The binder covers a patch of β-strands on the target, a Roadblock/LAMTOR2 domain-containing protein from Nitrosotalea, together with the loops and helices that border them. The patch mixes hydrophobic side chains with polar and charged ones.

Target sequence: MEIDPKIRFATIFDMTGQVLFSAHREGVVNLLSPEESQKSLHLAINAWKSRNEVSDKIGKGKYALVEYEKLKRITMPLDSEHILYITTDVEADHGPIIYRALRLKHDALHTPEGMP

Starting antibody Fv: VH: QVQLVQSGAEVKKPGASVKVSCKASGYIPKSSQASWVRQAPGQGIEWMGWILALFGLFNYAQKVQGRVTMTTDRSTSTAYMDLRSLRSDDTAVYYCARGVGGKNPGSNDARTMAVWGQGTTVTVSS VL: DVVMTQSPLSLPVTLGQPASISCRSSQSLQDQFGNIDLNWFQQRPGQSPRRLIYKASNRDSGVPDRFSGSGSGTDFTLKISRVEAEDVGFYYCMQNYHDSYTFGGGTKVEIK

Co-folded model of the target and the binder:
Amino acid sequence: MEIDPKIRFATIFDMTGQVLFSAHREGVVNLLSPEESQKSLHLAINAWKSRNEVSDKIGKGKYALVEYEKLKRITMPLDSEHILYITTDVEADHGPIIYRALRLKHDALHTPEGMP
Amino acid sequence: QVQLVQSGAEVKKPGASVKVSCKASGYIPKSSQASWVRQAPGQGIEWMGWILALFGLFNYAQKVQGRVTMTTDRSTSTAYMDLRSLRSDDTAVYYCARGVGGKNPGSNDARTMAVWGQGTTVTVSS
Amino acid sequence: DVVMTQSPLSLPVTLGQPASISCRSSQSLQDQFGNIDLNWFQQRPGQSPRRLIYKASNRDSGVPDRFSGSGSGTDFTLKISRVEAEDVGFYYCMQNYHDSYTFGGGTKVEIK
């Protein structure tokens, strides 16, 4: 995964909350407690479960962005069992980040063994 | 129980390439990382890189960046590490390791080196 | 890179006595969810490494309960409550907090 300098954390987890990938920017302190962060992770899982329930009518969800005053959070399903969870500085340009994340997803789906 | 079986020992000349294989017997989740390390004679363990093939993600140690390629073949449950432009200081035992997540209640880490191969000795000499 | 510093480098112990191995990281290994991405490995003479502890304090299946891990932030400890002859070998800490993993330099445990 390419790293944007404004990304604070990036995590891939499954629908049970198991971490498959994690990257943290050096020197960044989490603004939330571990308990608050764990709640946020499970809320994202549940939200995507709900979004998937209507996907046969309006199509698959592509991403969700929540912009707070102090940070941004982007979530994206990578497949039916995995979610990409990104936290950025509030001044980050989320458009290119979302585009790169969607590109990563597309390339993974069309690469038989993965890896350049 | 999962076992990782690596390919046999290799003797190479400087400038050659080596490709080490690591075949899993038993179940390995497709979301599991494959990691590679090496251990030079009488020295500690040096991380070389990992690949998370399901998502096309990988990361290589700086010391081998540009000379290493890690791949997997899901149909054979085999991971590969290809090291090119060999030098005498690449002489080491090379190990593969994989996470086995999903089987342990409460486990949420498919990134760990839970299961290790037996090692593959690579000797680079002129 | 995250630097992992182990001490002591050599640890002679008496059978049946406790042993303690220290590992210090150059930065915190606690992730945003409170997990501590620190692992301990054992390498017996002539063998492949074996994971003993993951997430700083969780023993792997089949690891005797005389092994325990503790610590947080940057300071971590592996303890063996009663050393047995089979515990001879090298012990390594490893961080997987950063996506470039690093190992400590190792600690040799031997019976004196």

Numbering runs sequentially along each chain. Nothing here is measured: the structures are predicted, and every outcome comes from comparing computed interfaces. Each step modifies the incumbent, the best design so far.

Q: What do heavy-chain G56H and G101Y do to the starting design?

A: Predicted binding is essentially unchanged. In CDR-H2, H56 packs against target A108 and T111 and hydrogen-bonds to the A108 backbone. In CDR-H3, Y101 lies against target Q18 and L20. The glycines hardly reached the target, yet the added contacts bring no net gain, and the starting design remains the incumbent.

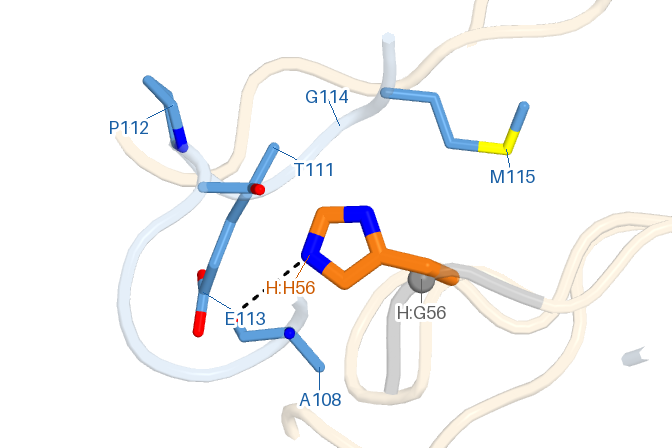
Heavy-chain G56H near target A108 and T111, with the old residue in gray, the new one in orange and target residues in blue. Each close-up shows one of several predicted models, with close polar atoms joined by dashes; only those that persist from model to model count as bonds in the text.

Q: How does heavy-chain L54K fare with light-chain D99Q?

A: The modelled interface improves. In CDR-H2, L54 only grazed target D79, whereas lysine forms a salt bridge with it. In CDR-L3, Q99 packs on target F21 and A23, where a neutral amide may suit the nonpolar surface better than aspartate did. Either substitution could be responsible, and both are carried forward.

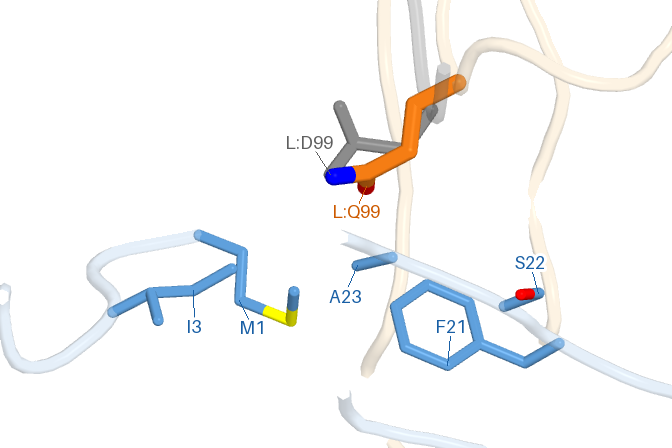
Light-chain D99Q beside target F21, S22 and A23.

Q: What follows from light-chain Q30L, D31S, Q32E and H98S?

A: Predicted binding is stronger, and this design becomes the incumbent. In CDR-L1, the L30 backbone hydrogen-bonds to target N30. E32 gives up the glutamine's bonds to target T11 and N30, but bonds to H24 and to S37 with both backbone and, in the latter case, side chain. Light-chain S31 and S98 make only faint contact.

The pose also shifts, bringing heavy-chain L52 onto target F21 and the light-chain N-terminus up to target E26. The gain belongs to the set as a whole.

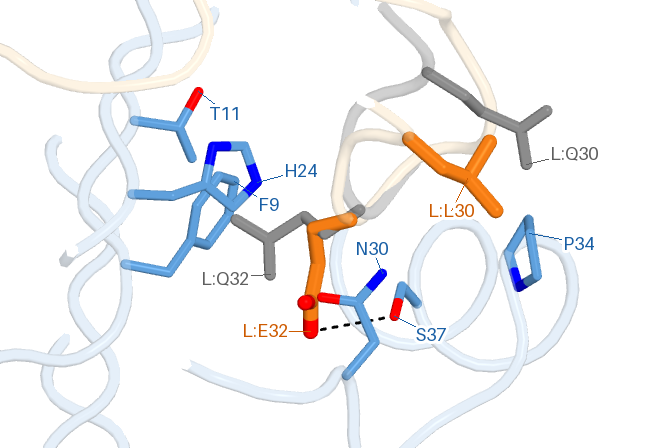
Light-chain Q32E and Q30L among target F9, T11, H24, N30 and S37.

Q: What happens with heavy-chain F58Y and G106S plus light-chain Y97R and S98R?

A: The design ranks far lower and is dropped. Light-chain Y97 in CDR-L3 packed on target H24 and held it through backbone hydrogen bonds, while R97 has no stable contact. Light-chain R98 merely brushes H24. Heavy-chain Y58 reaches target P116, and S106 stays clear of the target. The pose moves, and heavy-chain L52 leaves target F21. Losing the hold on H24 is a plausible cause, though this step cannot isolate it.

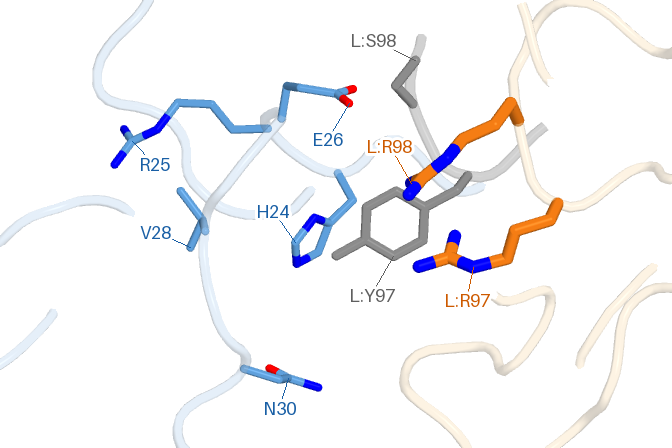
Light-chain Y97R and S98R near target H24, R25 and E26.

Q: And light-chain Y97R alone?

A: Predicted binding is much weaker, so the tyrosine stays. Arginine still packs on target H24, but the backbone hydrogen bonds disappear, as does the packing of heavy-chain L52 on target F21 and of light-chain V2 on target E26. The aromatic ring probably seats the loop so that its backbone can pair with the target's, which a flexible, charged side chain may fail to do.

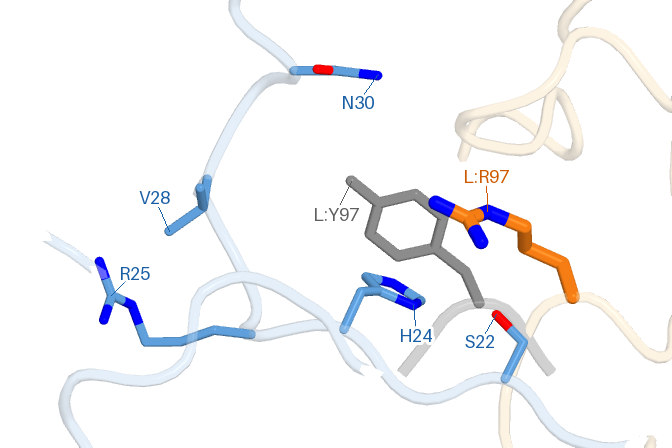
Light-chain Y97R beside target S22, H24 and R25.

Q: What comes of heavy-chain K30H, L52P and F58L with light-chain G34F?

A: The modelled interface deteriorates sharply, and the incumbent stands. The complex cannot be placed reliably, so the new contacts are unknown. Beforehand, heavy-chain K30 formed a salt bridge with target E113 and L52 packed on target F21, while heavy-chain F58 and light-chain G34 were peripheral. A lost charge pair, a proline constraining CDR-H2 or a bulky ring crowding CDR-L1 could each contribute.

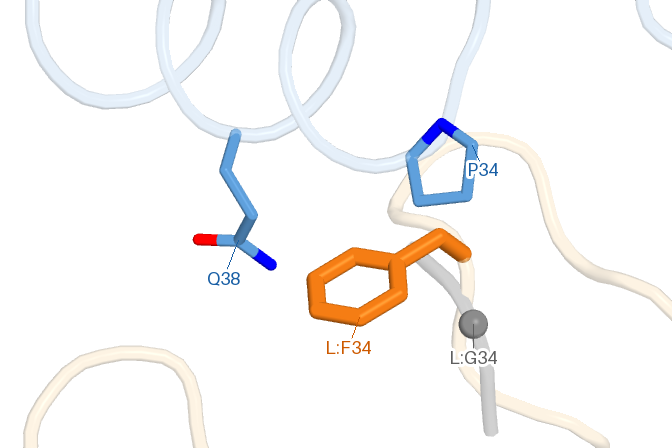
Light-chain G34F near target P34 and Q38.

Q: How do heavy-chain L52S and F58Y compare with the incumbent?

A: The pair is expected to reduce affinity and is not kept. In CDR-H2, S52 loses the leucine's contact with target F21, although heavy-chain L57 now packs there. Y58 again reaches target P116. A small polar serine is probably a poor partner for the F21 ring, but the tyrosine may share the blame.

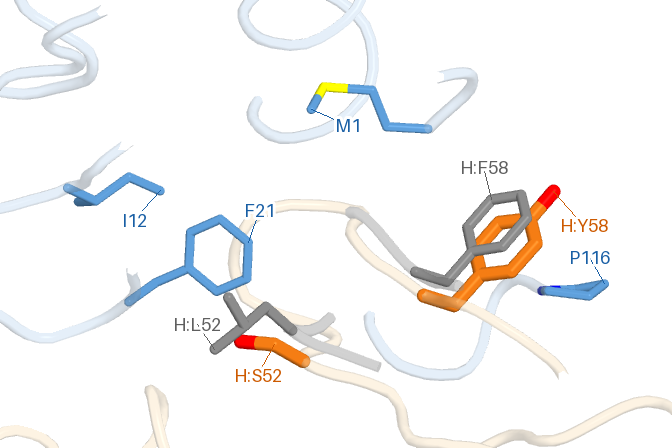
Heavy-chain F58Y and L52S with target M1, I12, F21 and P116.

Q: What is the effect of light-chain D37L?

A: Predicted binding is about the same, and the aspartate is retained. It only skims target H24, and leucine likewise skims S22 and H24. This CDR-L1 position seems too loosely engaged for the switch from acidic to hydrophobic to matter.

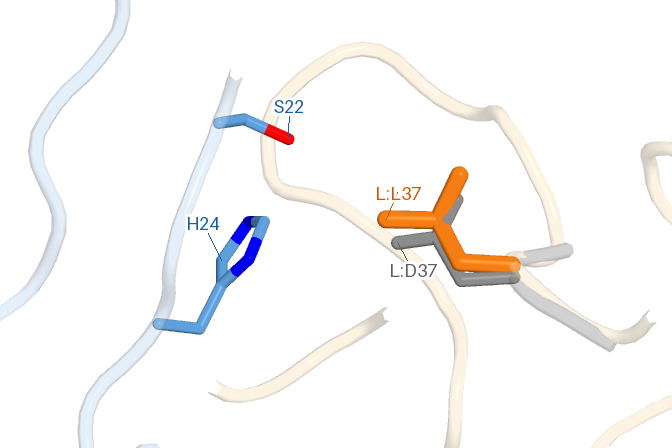
Light-chain D37L near target S22 and H24.

Q: What about light-chain S98T?

A: This substitution is expected to enhance affinity, and it joins the incumbent. Serine made only glancing contact with target A23, H24 and E26, whereas threonine packs on E26. Its extra methyl group probably fills a small gap beside CDR-L3 while the hydroxyl is preserved.

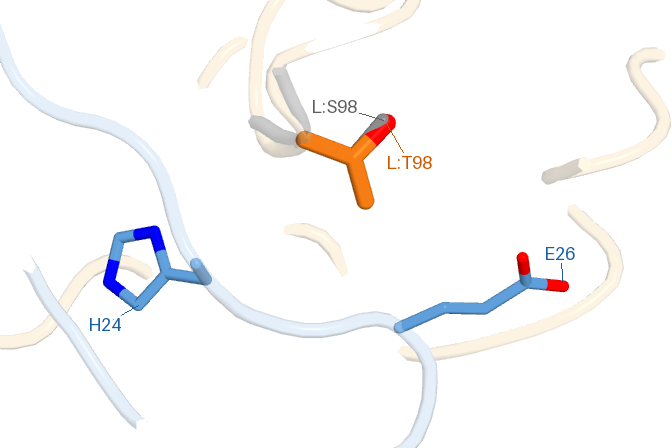
Light-chain S98T beside target H24 and E26.

Q: Where does heavy-chain F55A with light-chain S31A rank?

A: It ranks lower and is set aside. Heavy-chain F55 in CDR-H2 nestles against target I12, L78 and H82, and alanine is too short to replace that packing. Light-chain A31 also lacks the backbone hydrogen bond that S31 makes to target N30 in the incumbent. Uncovering the largely hydrophobic site is a likely cost, but the two losses cannot be separated.

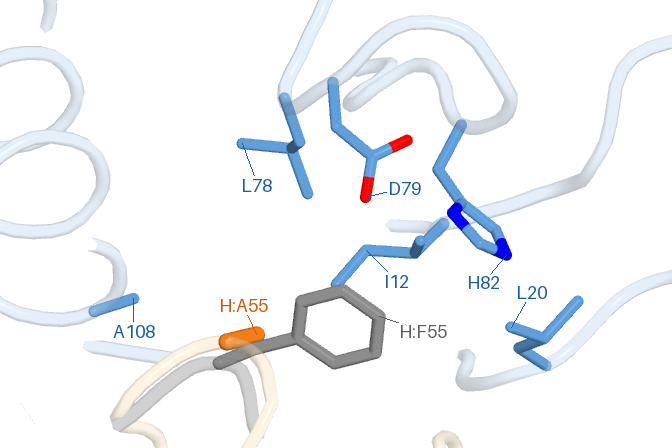
Heavy-chain F55A among target I12, L78, H82 and A108.

Q: What results from heavy-chain F55R and G106A?

A: Predicted binding is greatly reduced, and neither is adopted. R55 packs on target L78 and H82, hydrogen-bonds to H82 and forms a salt bridge with D79, but it loses I12. The new polar bonds may not repay the cost of putting a charge in a hydrophobic site. In CDR-H3, A106 loses the glycine's faint contact with target Q18 and might also restrict the loop, so the arginine is not necessarily the sole cause.

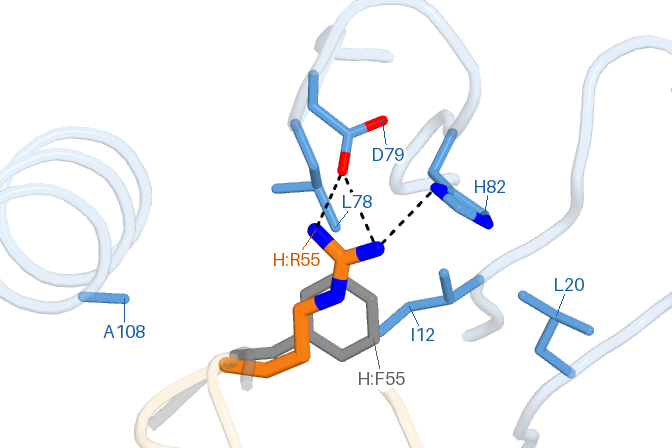
Heavy-chain F55R among target I12, L78, D79 and H82.

Q: How does heavy-chain N108K perform?

A: It ranks about level with the incumbent, which is kept. The asparagine in CDR-H3 scarcely meets target V19, and lysine finds no lasting partner. The added charge apparently has little to act on.

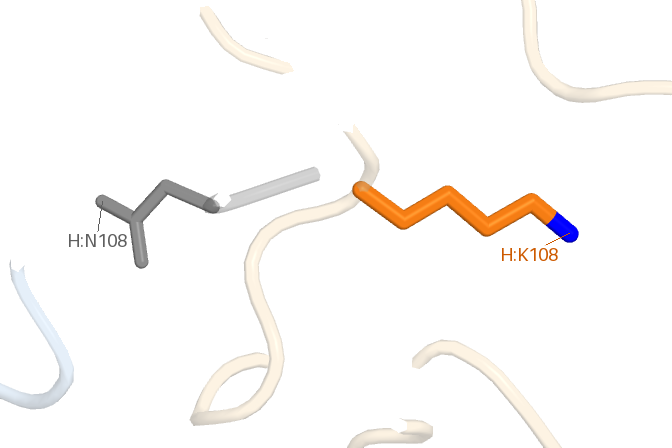
Heavy-chain N108K, with the old binder laid onto the new pose and no target residue close enough to be drawn.

Q: What does light-chain F33Y do?

A: Predicted binding is weaker, so phenylalanine remains. Both rings pack from CDR-L1 against target F9, T11, V19, S37, Q38 and L41. Tyrosine even adds a hydrogen bond to T11 and a backbone bond to Q38, so the contacts do not explain the decline. Burying its hydroxyl may cost more than those bonds return.

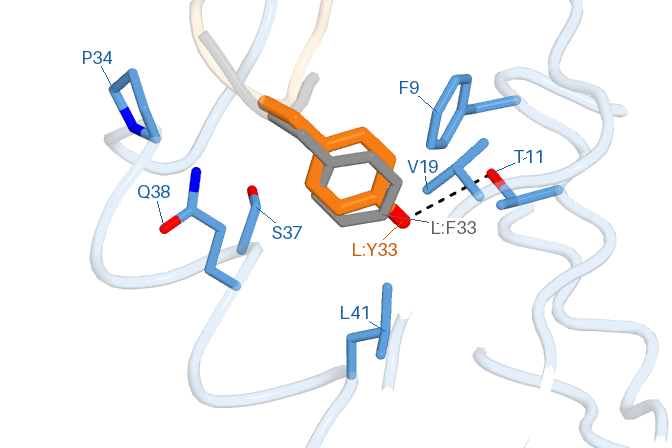
Light-chain F33Y surrounded by target F9, T11, V19, S37, Q38 and L41.

Q: And light-chain F33G?

A: The modelled interface deteriorates, and the incumbent is unchanged. Glycine makes a backbone hydrogen bond to target Q38 but loses all the ring's packing. Together with the tyrosine result, this suggests that the pocket between strands and helix prefers to be filled by something large and nonpolar.

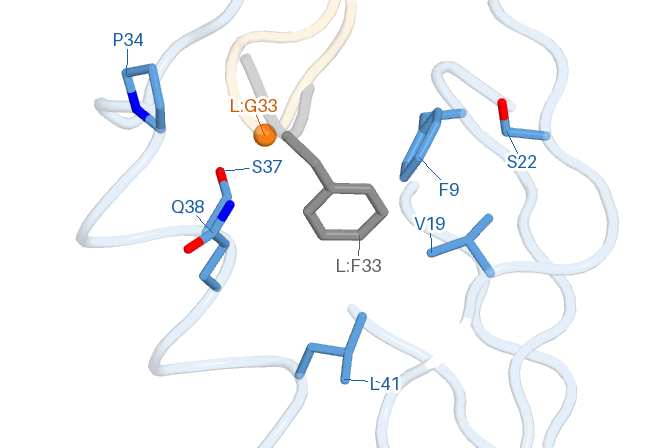
Light-chain F33G with target F9, V19, S37, Q38 and L41.

The best design overall ranks far higher than the start and has a confidently predicted interface. It carries heavy-chain L54K and light-chain Q30L, D31S, Q32E, H98T and D99Q.

Its sequence: VH: QVQLVQSGAEVKKPGASVKVSCKASGYIPKSSQASWVRQAPGQGIEWMGWILAKFGLFNYAQKVQGRVTMTTDRSTSTAYMDLRSLRSDDTAVYYCARGVGGKNPGSNDARTMAVWGQGTTVTVSS VL: DVVMTQSPLSLPVTLGQPASISCRSSQSLLSEFGNIDLNWFQQRPGQSPRRLIYKASNRDSGVPDRFSGSGSGTDFTLKISRVEAEDVGFYYCMQNYTQSYTFGGGTKVEIK

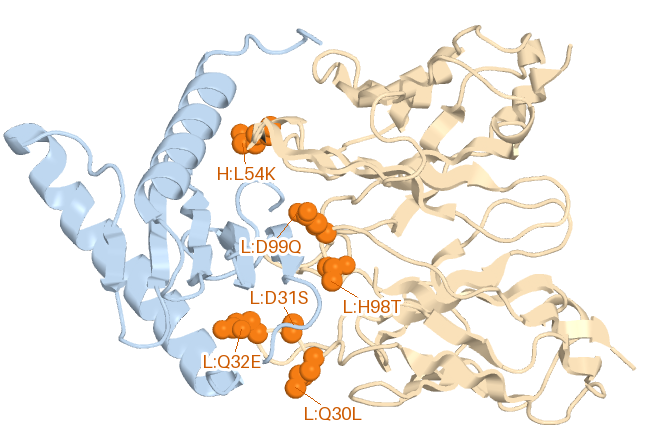
The whole final complex, with the target in pale blue, the binder in pale orange and the side chains that differ from the start as orange spheres.

For this target, the predictions most clearly favor phenylalanine at light-chain 33, filling the pocket around target F9, V19 and L41, and tyrosine at light-chain 97, pairing with target H24. Next to it, threonine at light-chain 98 is preferred over serine against target E26.

Evidence from combined substitutions also favors hydrophobic side chains at heavy-chain 55, against target I12, L78 and H82, and at heavy-chain 52, against target F21. It supports lysine at heavy-chain 54 facing target D79, and a CDR-L1 that hydrogen-bonds to target N30 and S37.

The predictions argue against shrinking the aromatic anchors, adding polarity to the light-chain 33 ring, or replacing light-chain Y97 or heavy-chain F55 with arginine, even where new polar bonds appear. Substitutions at loosely engaged sites such as light-chain 37 and heavy-chain 108 are expected to offer little.